# A minibinder for a DUF4192 domain, side chain by side chain

The target, a DUF4192 domain-containing protein from Actinomycetota: MPDDNTDLLRRLIGDHPDAPADVVQRAASSTSTPLLVAAALLTGDLDLLGRAARHAGTTRDRQLVAVADAHLHGNAELLHVLVRDHLSEHPDHLLAAWIAGRPLPAP

The starting design, an 88-residue minibinder: MIEEVIKEIKKAIERVRKEKGTKNLSTEIYPNGSPEFILFTVFFFIKGEIFGYALFKKNKEGYLELIAFGASDEELKELIEEIEKILQ

Modelled complex:
């Protein structure tokens, strides 16, 4: 049974108030790249991003990690290019759009 | 001003929503970036469920450019494309 992260991530993107805490809690024991990326964005924890990269087995997952990495390092121009490129190939990947909308960390 | 751009986007959305008769549509708009390189991420909700998104980039010449979008159905795709036409 694949873990049911799709529903949780949709609730996160849909701004459900309990979703951020649930994402971070579930990420603690997960090998799901999308879940780990979301948790990394919520916490600023680059170790979570490193775990996401280790479990990234597809081009889609690796691109998502790259988008998150650009965001967490405050590289707005790279982020915009990577998000555009990712979403042009995976237009249904709402999580990448969610990353694009999050405030960048202060330089 | 960022608020003025958000109002412009919301006006375009409302105009197209009314023209197409789209019901239960709500949107949230998130600006991100610097004054010369701002991305506006728009999320579209139908009955409170996330249904699509559109990314608009405000460029140095002051116009909004649709650089990516995705939608769960064809009606929302068409709505986003009409919004783009208004904002060009």
């Amino acid at each position: 049974m694949p873990d049911d992260n799709t529903d949780l991530l949709r609730r996160l993107i849909g701004d459900h108030p309990d979703a951020p805490a649930d994402v971070v809690q579930r990420a603690a024991s997960s090998t799901s790249t999308p879940l780990l990326v979301a948790a990394a964005l919520l916490t600023g924890d680059l170790d979570l991003l490193g775990r996401a990269a280790r479990h990234a087995g597809t081009t889609r997952d690796r691109q998502l990690v790259a988008v998150a990495d650009a965001h967490l390092h405050g590289n707005a121009e790279l982020l915009h290019v990577l998000v555009r490129d990712h979403l042009s190939e995976h237009p249904d990947h709402l999580l990448a759009a969610w990353i694009a909308g999050r405030p960048l960390p202060a330089p | 001003m960022i608020e003025e751009v958000i109002k412009e986007i919301k006006k375009a959305i409302e105009r197209v929503r009314k023209e197409k008769g789209t019901k239960n549509l709500s949107t949230e708009i998130y600006p991100n970036g610097s004054p010369e390189f701002i991305l506006f991420t728009v999320f579209f909700f139908i009955k409170g469920e996330i249904f699509g998104y559109a990314l608009f980039k405000k460029n140095k010449e002051g116009y909004l450019e649709l650089i990516a979008f995705g939608a769960s159905d064809e009606e929302l795709k068409e709505l986003i494309e009409e919004i783009e036409k208004i904002l060009q």

The site on the target was mostly helical. It took in R10 to D15 near the N-terminus, a stretch from A76 to L87, and a run from P91 through G101 into the loop at R102 to L104. The binder faced this surface with four β-strands.

Every structure and binding outcome here was computed, and nothing was measured. Each variant was compared with the baseline, the best design up to that point, and all mutations were in the binder.

## Strands 1 and 2, facing target H80 and G101

The first variant, N32Y on strand 1, sent predicted affinity sharply down. The asparagine had hydrogen-bonded to the backbone of target A100 and R102 and rested against L104. With tyrosine, the binder could not be placed reliably. A large ring probably could not fit where a short polar side chain had approached the target's main chain.

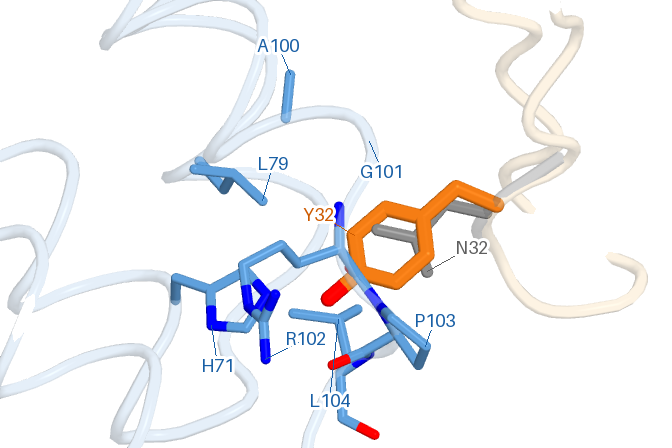
N32Y overlaid on the earlier pose, with the old side chain in gray, the new one in orange and target residues, including A100 to L104, in blue. In every panel, a dashed line is a polar contact in that particular model; the discussion ignores those that don't recur across predictions.

With T41H on strand 2, predicted affinity also fell steeply. The threonine had sat against target G101, and the histidine variant had no dependable pose. Glycine lets a partner come very close to a helix, which may have left too little room for an imidazole ring.

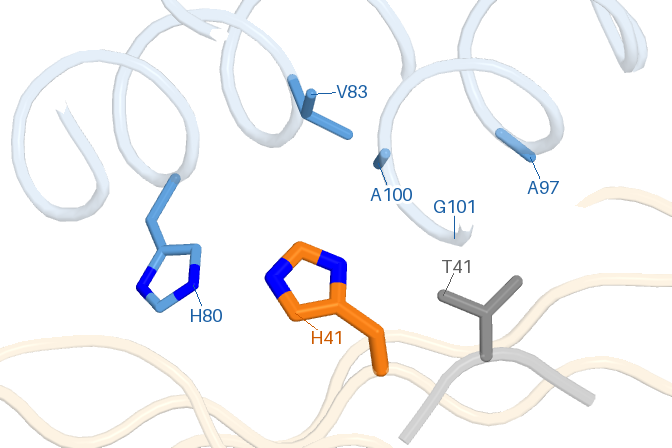
T41H with target H80, V83, A97, A100 and G101.

L39N, on the same strand, caused a large fall in predicted affinity. The leucine had leaned on target H80, and no convincing complex emerged with asparagine. The two side chains are similar in size, so the likely problem was trading a nonpolar surface for an amide that needs hydrogen-bond partners.

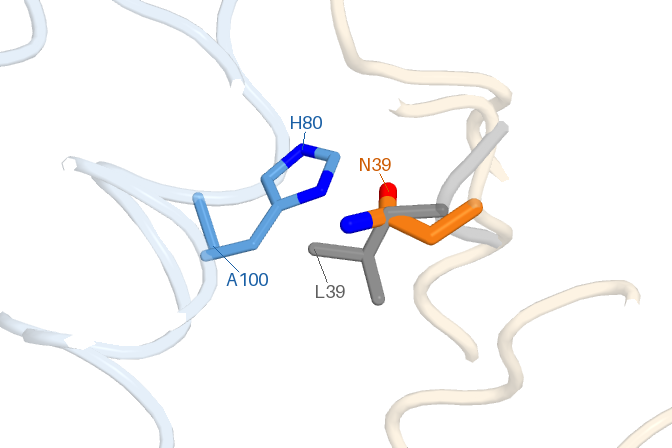
L39N superimposed on the earlier pose, beside target H80 and A100.

L39Y put an aromatic residue at that position, and predicted affinity again dropped far below the baseline. The binder's placement was too uncertain to say whether tyrosine could take over the contact with target H80. Together, the two replacements suggested a need for both moderate size and nonpolar character.

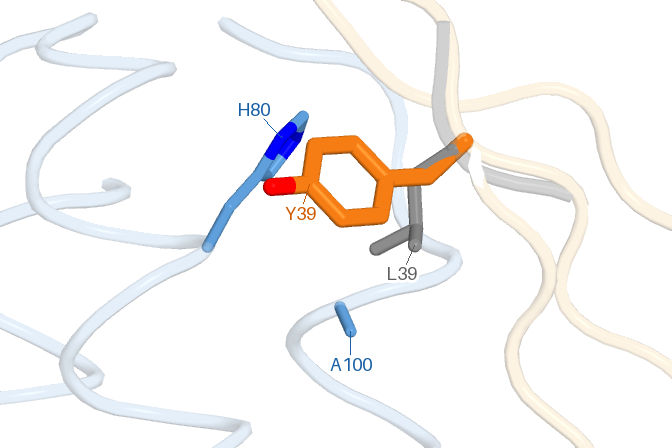
L39Y laid onto the earlier pose, near target H80 and A100.

## Across strands 2 and 3

Combining L39H, F45H and Y53L lowered predicted affinity greatly. On strand 2, L39 had met target H80 and F45 had covered target G14. On strand 3, Y53 had nestled among target L87, P91, L94 and A97, with a hydrogen bond to the P91 backbone. The variant had no reliable pose. Lost nonpolar packing was a plausible cause, but the damage could not be divided among the mutations.

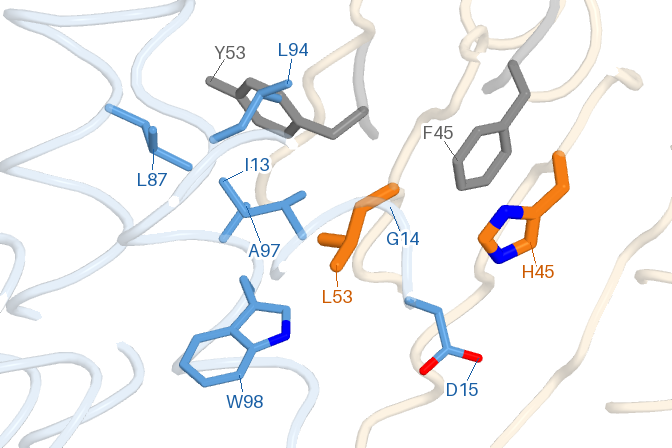
Y53L and F45H with target residues including G14, L87, L94 and A97.

The next variant carried F37K, I50W and L55V, and its predicted affinity plunged. Binder F37 had lain against target E77 and H80. Binder I50 had touched target I13 and L94 and made a backbone hydrogen bond to R10, while binder L55 only grazed the site. No trustworthy arrangement remained. Crowding by tryptophan was one possibility, though none of these mutations was tested alone.

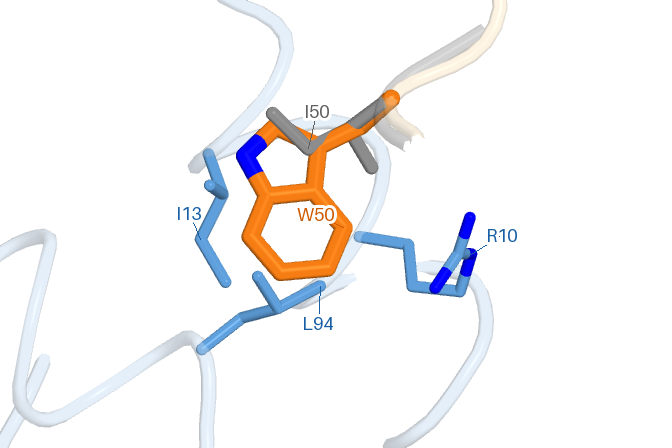
I50W overlaid on the earlier pose, with target R10, I13 and L94.

## Around target D15, L87 and G101

E28M on strand 1 raised predicted affinity. The glutamate had held a negative charge close to target D15, itself negative, whereas methionine just brushed that residue. With so little new contact, relief of charge repulsion was the likeliest explanation. E28M became part of the baseline.

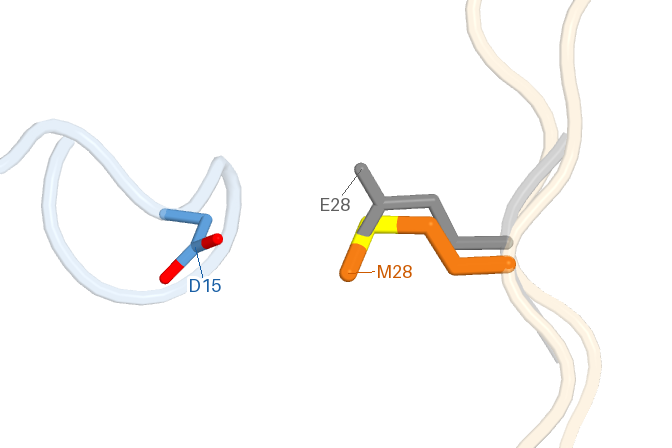
E28M next to target D15.

F69K on strand 4 left predicted affinity about where it was. Phenylalanine and lysine both made only glancing contact with target P91, which probably explained why such different side chains were interchangeable. The baseline stayed as it was.

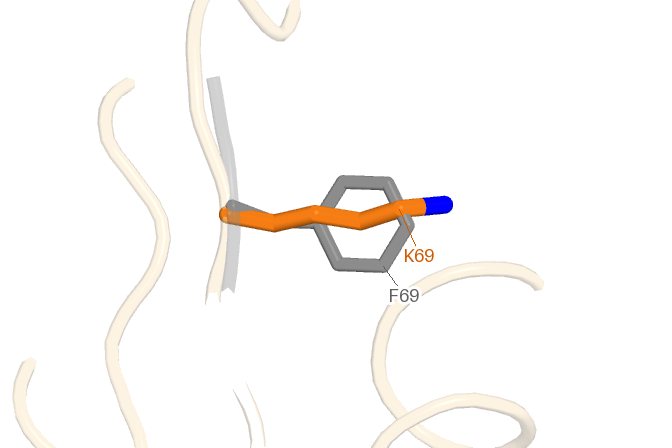
F69K, with no target residue near enough to be drawn.

One position earlier, A68G brought a steep fall in predicted affinity. The alanine's methyl group had pressed against target L87, and without it the binder found no well-defined placement. Glycine both removes that contact and tends to destabilize β-strands, so either effect could have contributed.

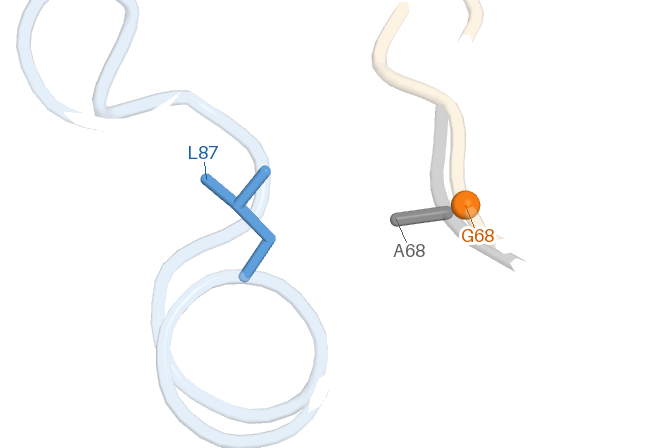
A68G beside target L87.

Back on strand 2, T41Q cut predicted affinity by a wide margin. Threonine's contact with target G101 gave way to an uncertain complex, as it had with histidine. Both replacements are longer than threonine and lack its strand-favoring β-branch, suggesting that this spot suited a short, branched side chain.

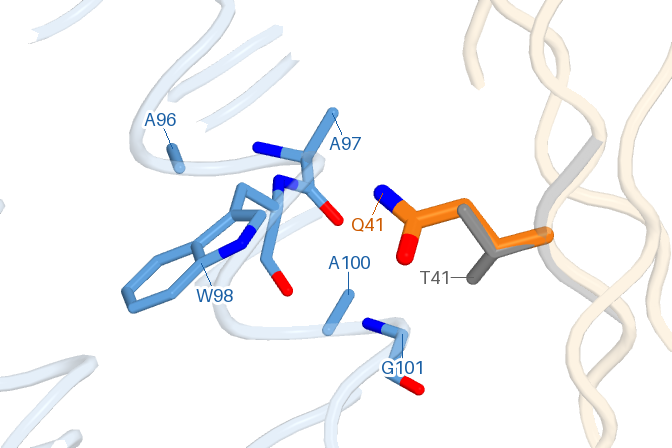
T41Q placed on the earlier pose, with target residues including A97, A100 and G101.

When Y30K, F51E and F69K were made together, predicted affinity rose. On strand 1, K30 kept the tyrosine's contact with target G101 and added a salt bridge to target D15. Position 51, previously without a steady contact, now skimmed target R10, and position 69 still grazed target P91. Elsewhere, binder N32 gained contact with target P103 and a hydrogen bond to the L104 backbone, while binder L55 shifted from target L87 to A97.

The salt bridge was an appealing explanation, especially as F69K alone had been neutral, but Y30K was never isolated. All three mutations were carried forward.

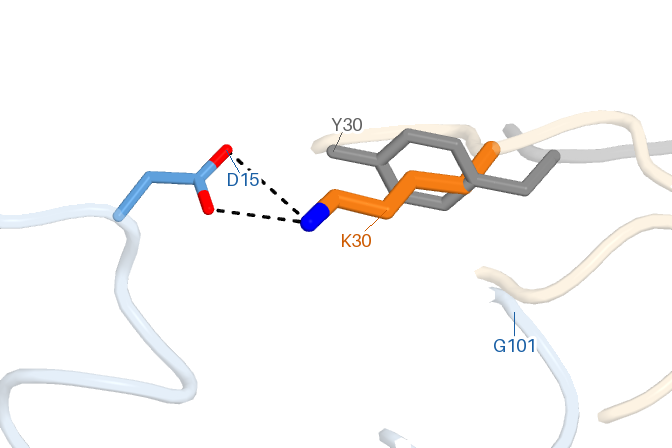
Y30K with target D15 and G101.

## Strand 1 and the target's loops

N32H made predicted affinity fall heavily. In this baseline, the asparagine had hydrogen-bonded to the backbone of target A100, R102 and L104. Histidine lost those bonds and only skirted the same segment. Binder L55 also moved from target A97 to A100, and a salt bridge between binder E65 and target R84 disappeared. As with tyrosine, a ring seemed too bulky to settle against the loop.

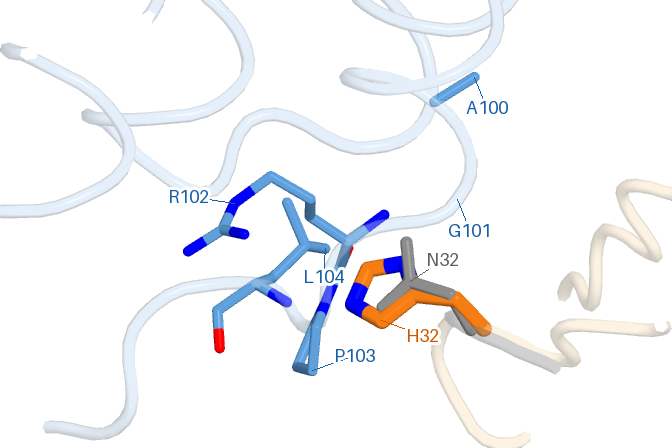
N32H alongside target A100 to L104.

With N32S, predicted affinity rose sharply. Serine kept a hydrogen bond to the backbone of target R102 and tucked against G101, while giving up asparagine's bonds to A100 and L104. The salt bridge from binder E65 to target R84 vanished here too, so its loss alone was unlikely to explain the histidine result.

Across tyrosine, histidine, asparagine and serine, a compact fit appeared to matter more than extra hydrogen bonds. N32S joined the baseline.

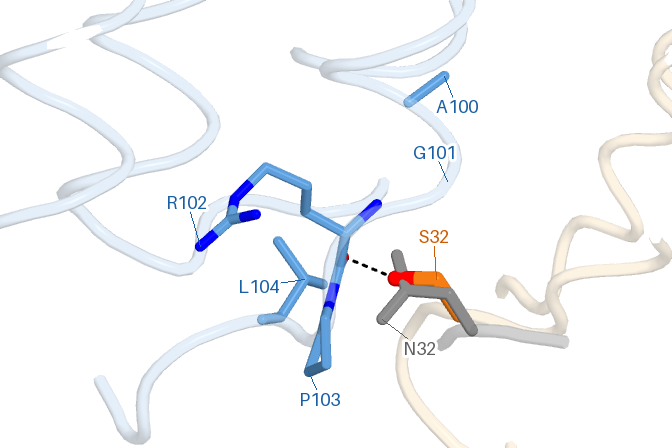
N32S and the target segment from A100 to L104.

K30T lowered predicted affinity. Threonine formed a hydrogen bond to the backbone of target G101, but lost lysine's packing there and its salt bridge with target D15. The new bond apparently did not repay those losses, which supported a role for positive charge at this position. Lysine stayed.

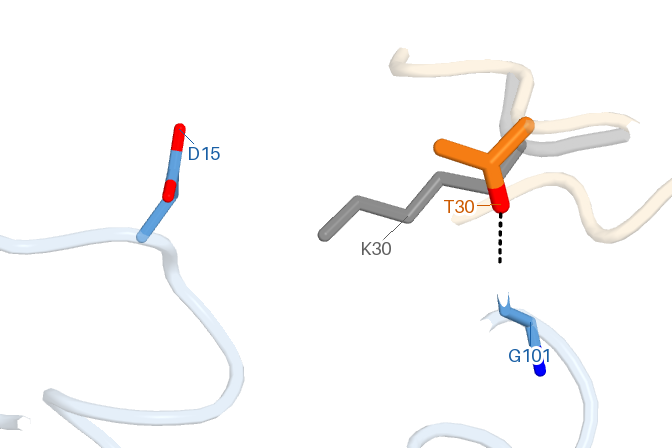
K30T near target D15 and G101.

Further along strand 1, G33E produced a rise in predicted affinity. Glycine had lightly touched target A76 and L104, and glutamate merely brushed L104, so its own contacts did not explain the gain. The surrounding interface did rearrange: binder M28, F37 and T41 gained packing against target G14, H80 and A97, respectively. Meanwhile, binder S32 and T41 lost packing against target G101, as did binder L55 against target A97. G33E was kept.

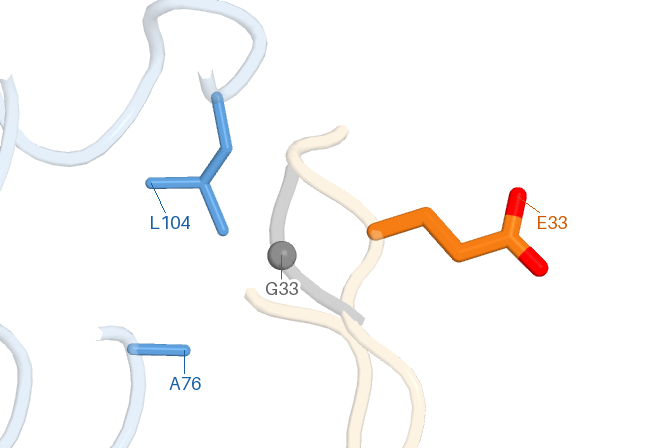
G33E with target A76 and L104.

## Strand 2 and its neighbors

After F37D, predicted affinity was essentially unchanged. The phenylalanine had spread over target A76, E77 and H80, while aspartate scarcely reached H80. Binder T41 and K57 lost their hydrogen bonds to target G101 and H80, and binder L55 moved from target A100 to A97. New packing, of binder L39 against target A100 and binder T41 against target G101, may have compensated. The baseline retained F37.

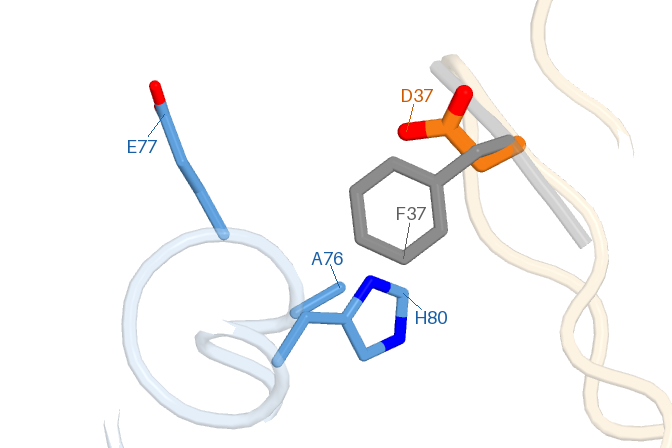
F37D facing target A76, E77 and H80.

K30R, E36D and F45N together drove predicted affinity far down. Binder K30 had paired with target D15, binder E36 had sat in a loop near the like-charged target E77, and binder F45 had covered target G14. The variant yielded no credible pose. Since K30R and E36D preserved charge, replacing a flat nonpolar ring with an amide was a natural suspect, though its effect could not be separated from theirs.

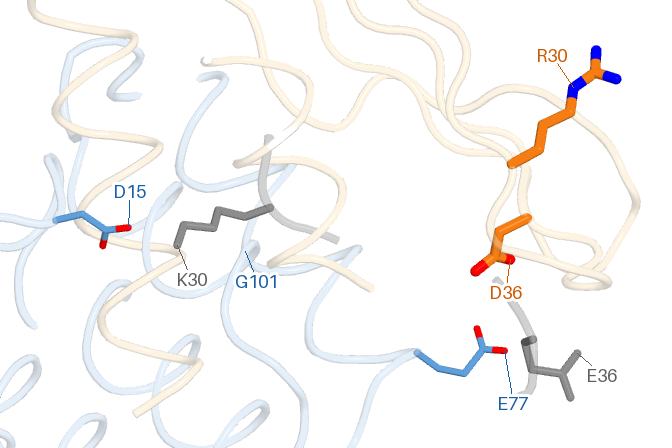
K30R and E36D laid onto the earlier pose, with target D15, E77 and G101.

A variant with F37Y, F44V and Y53F showed a large drop in predicted affinity. Binder Y37 kept contact with target A76 and H80, lost it with E77, and added a hydrogen bond to the A76 backbone. Position 44 had no steady target contact before or after, and binder S32 regained packing against target G101. Binder F53 still sat among target L87, P91, L94 and A97, but lacked the hydroxyl to bond to the P91 backbone.

That missing bond might have mattered, or F44V might have weakened the binder's own fold, and a cost from F37Y could not be excluded. None of the three was kept.

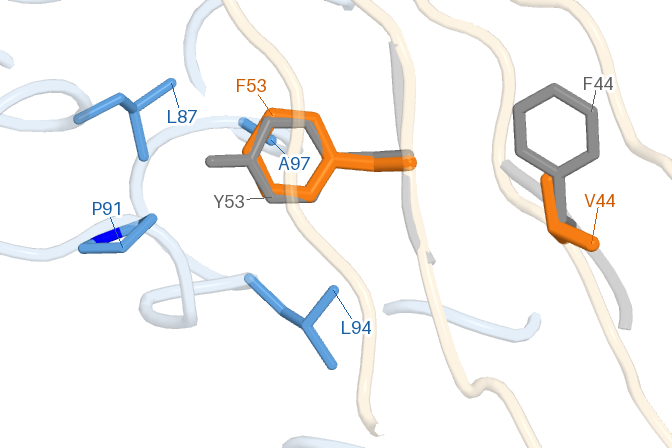
Y53F and F44V with target L87, P91, L94 and A97.

## What this target wants from a binder

The best design overall carried E28M, Y30K, N32S, G33E, F51E and F69K, and its predicted affinity stood far above that of the start.

Its sequence: MIEEVIKEIKKAIERVRKEKGTKNLSTMIKPSESPEFILFTVFFFIKGEIEGYALFKKNKEGYLELIAKGASDEELKELIEEIEKILQ

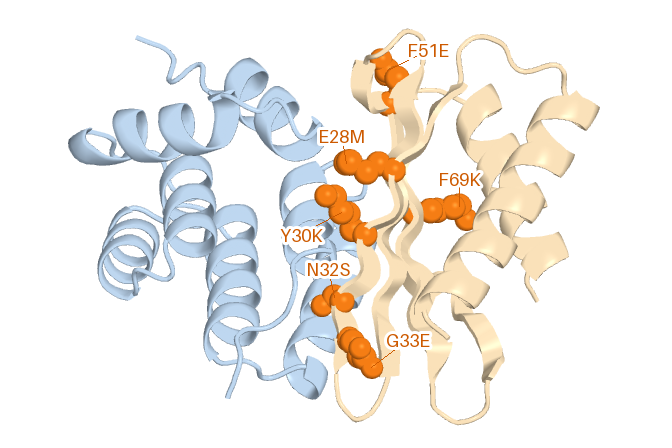
The whole final complex, with the target in pale blue, the binder in pale orange and side chains that differ from the start as orange spheres.

The predictions favored a largely nonpolar sheet against the target's helices. In the confidently modelled final interface, binder F43 met target I13, A97 and W98, binder F45 covered target G14, and binder I50 lay against target R10, I13 and L94. Binder Y53 combined broad packing with a hydrogen bond to the backbone of target P91. These residues looked worth preserving, although F43 was never mutated and the others changed only in combinations.

Single mutations gave firmer evidence about size. The predictions preferred a medium aliphatic leucine at binder position 39 against target H80, a short, branched threonine at 41 beside target A97 and G101, and alanine's methyl at 68 against target L87. At 32 they favored a small serine able to bond to the backbone of target R102. Near target D15, they preferred a neutral residue at binder position 28 and lysine at 30. Glutamate at 33 helped for unclear reasons, while 37 tolerated aspartate and 69 tolerated lysine.

The choices to avoid, by these predictions, were rings at 32, longer side chains at 41, polar or bulky replacements at 39, glycine at 68, and a negative charge beside target D15.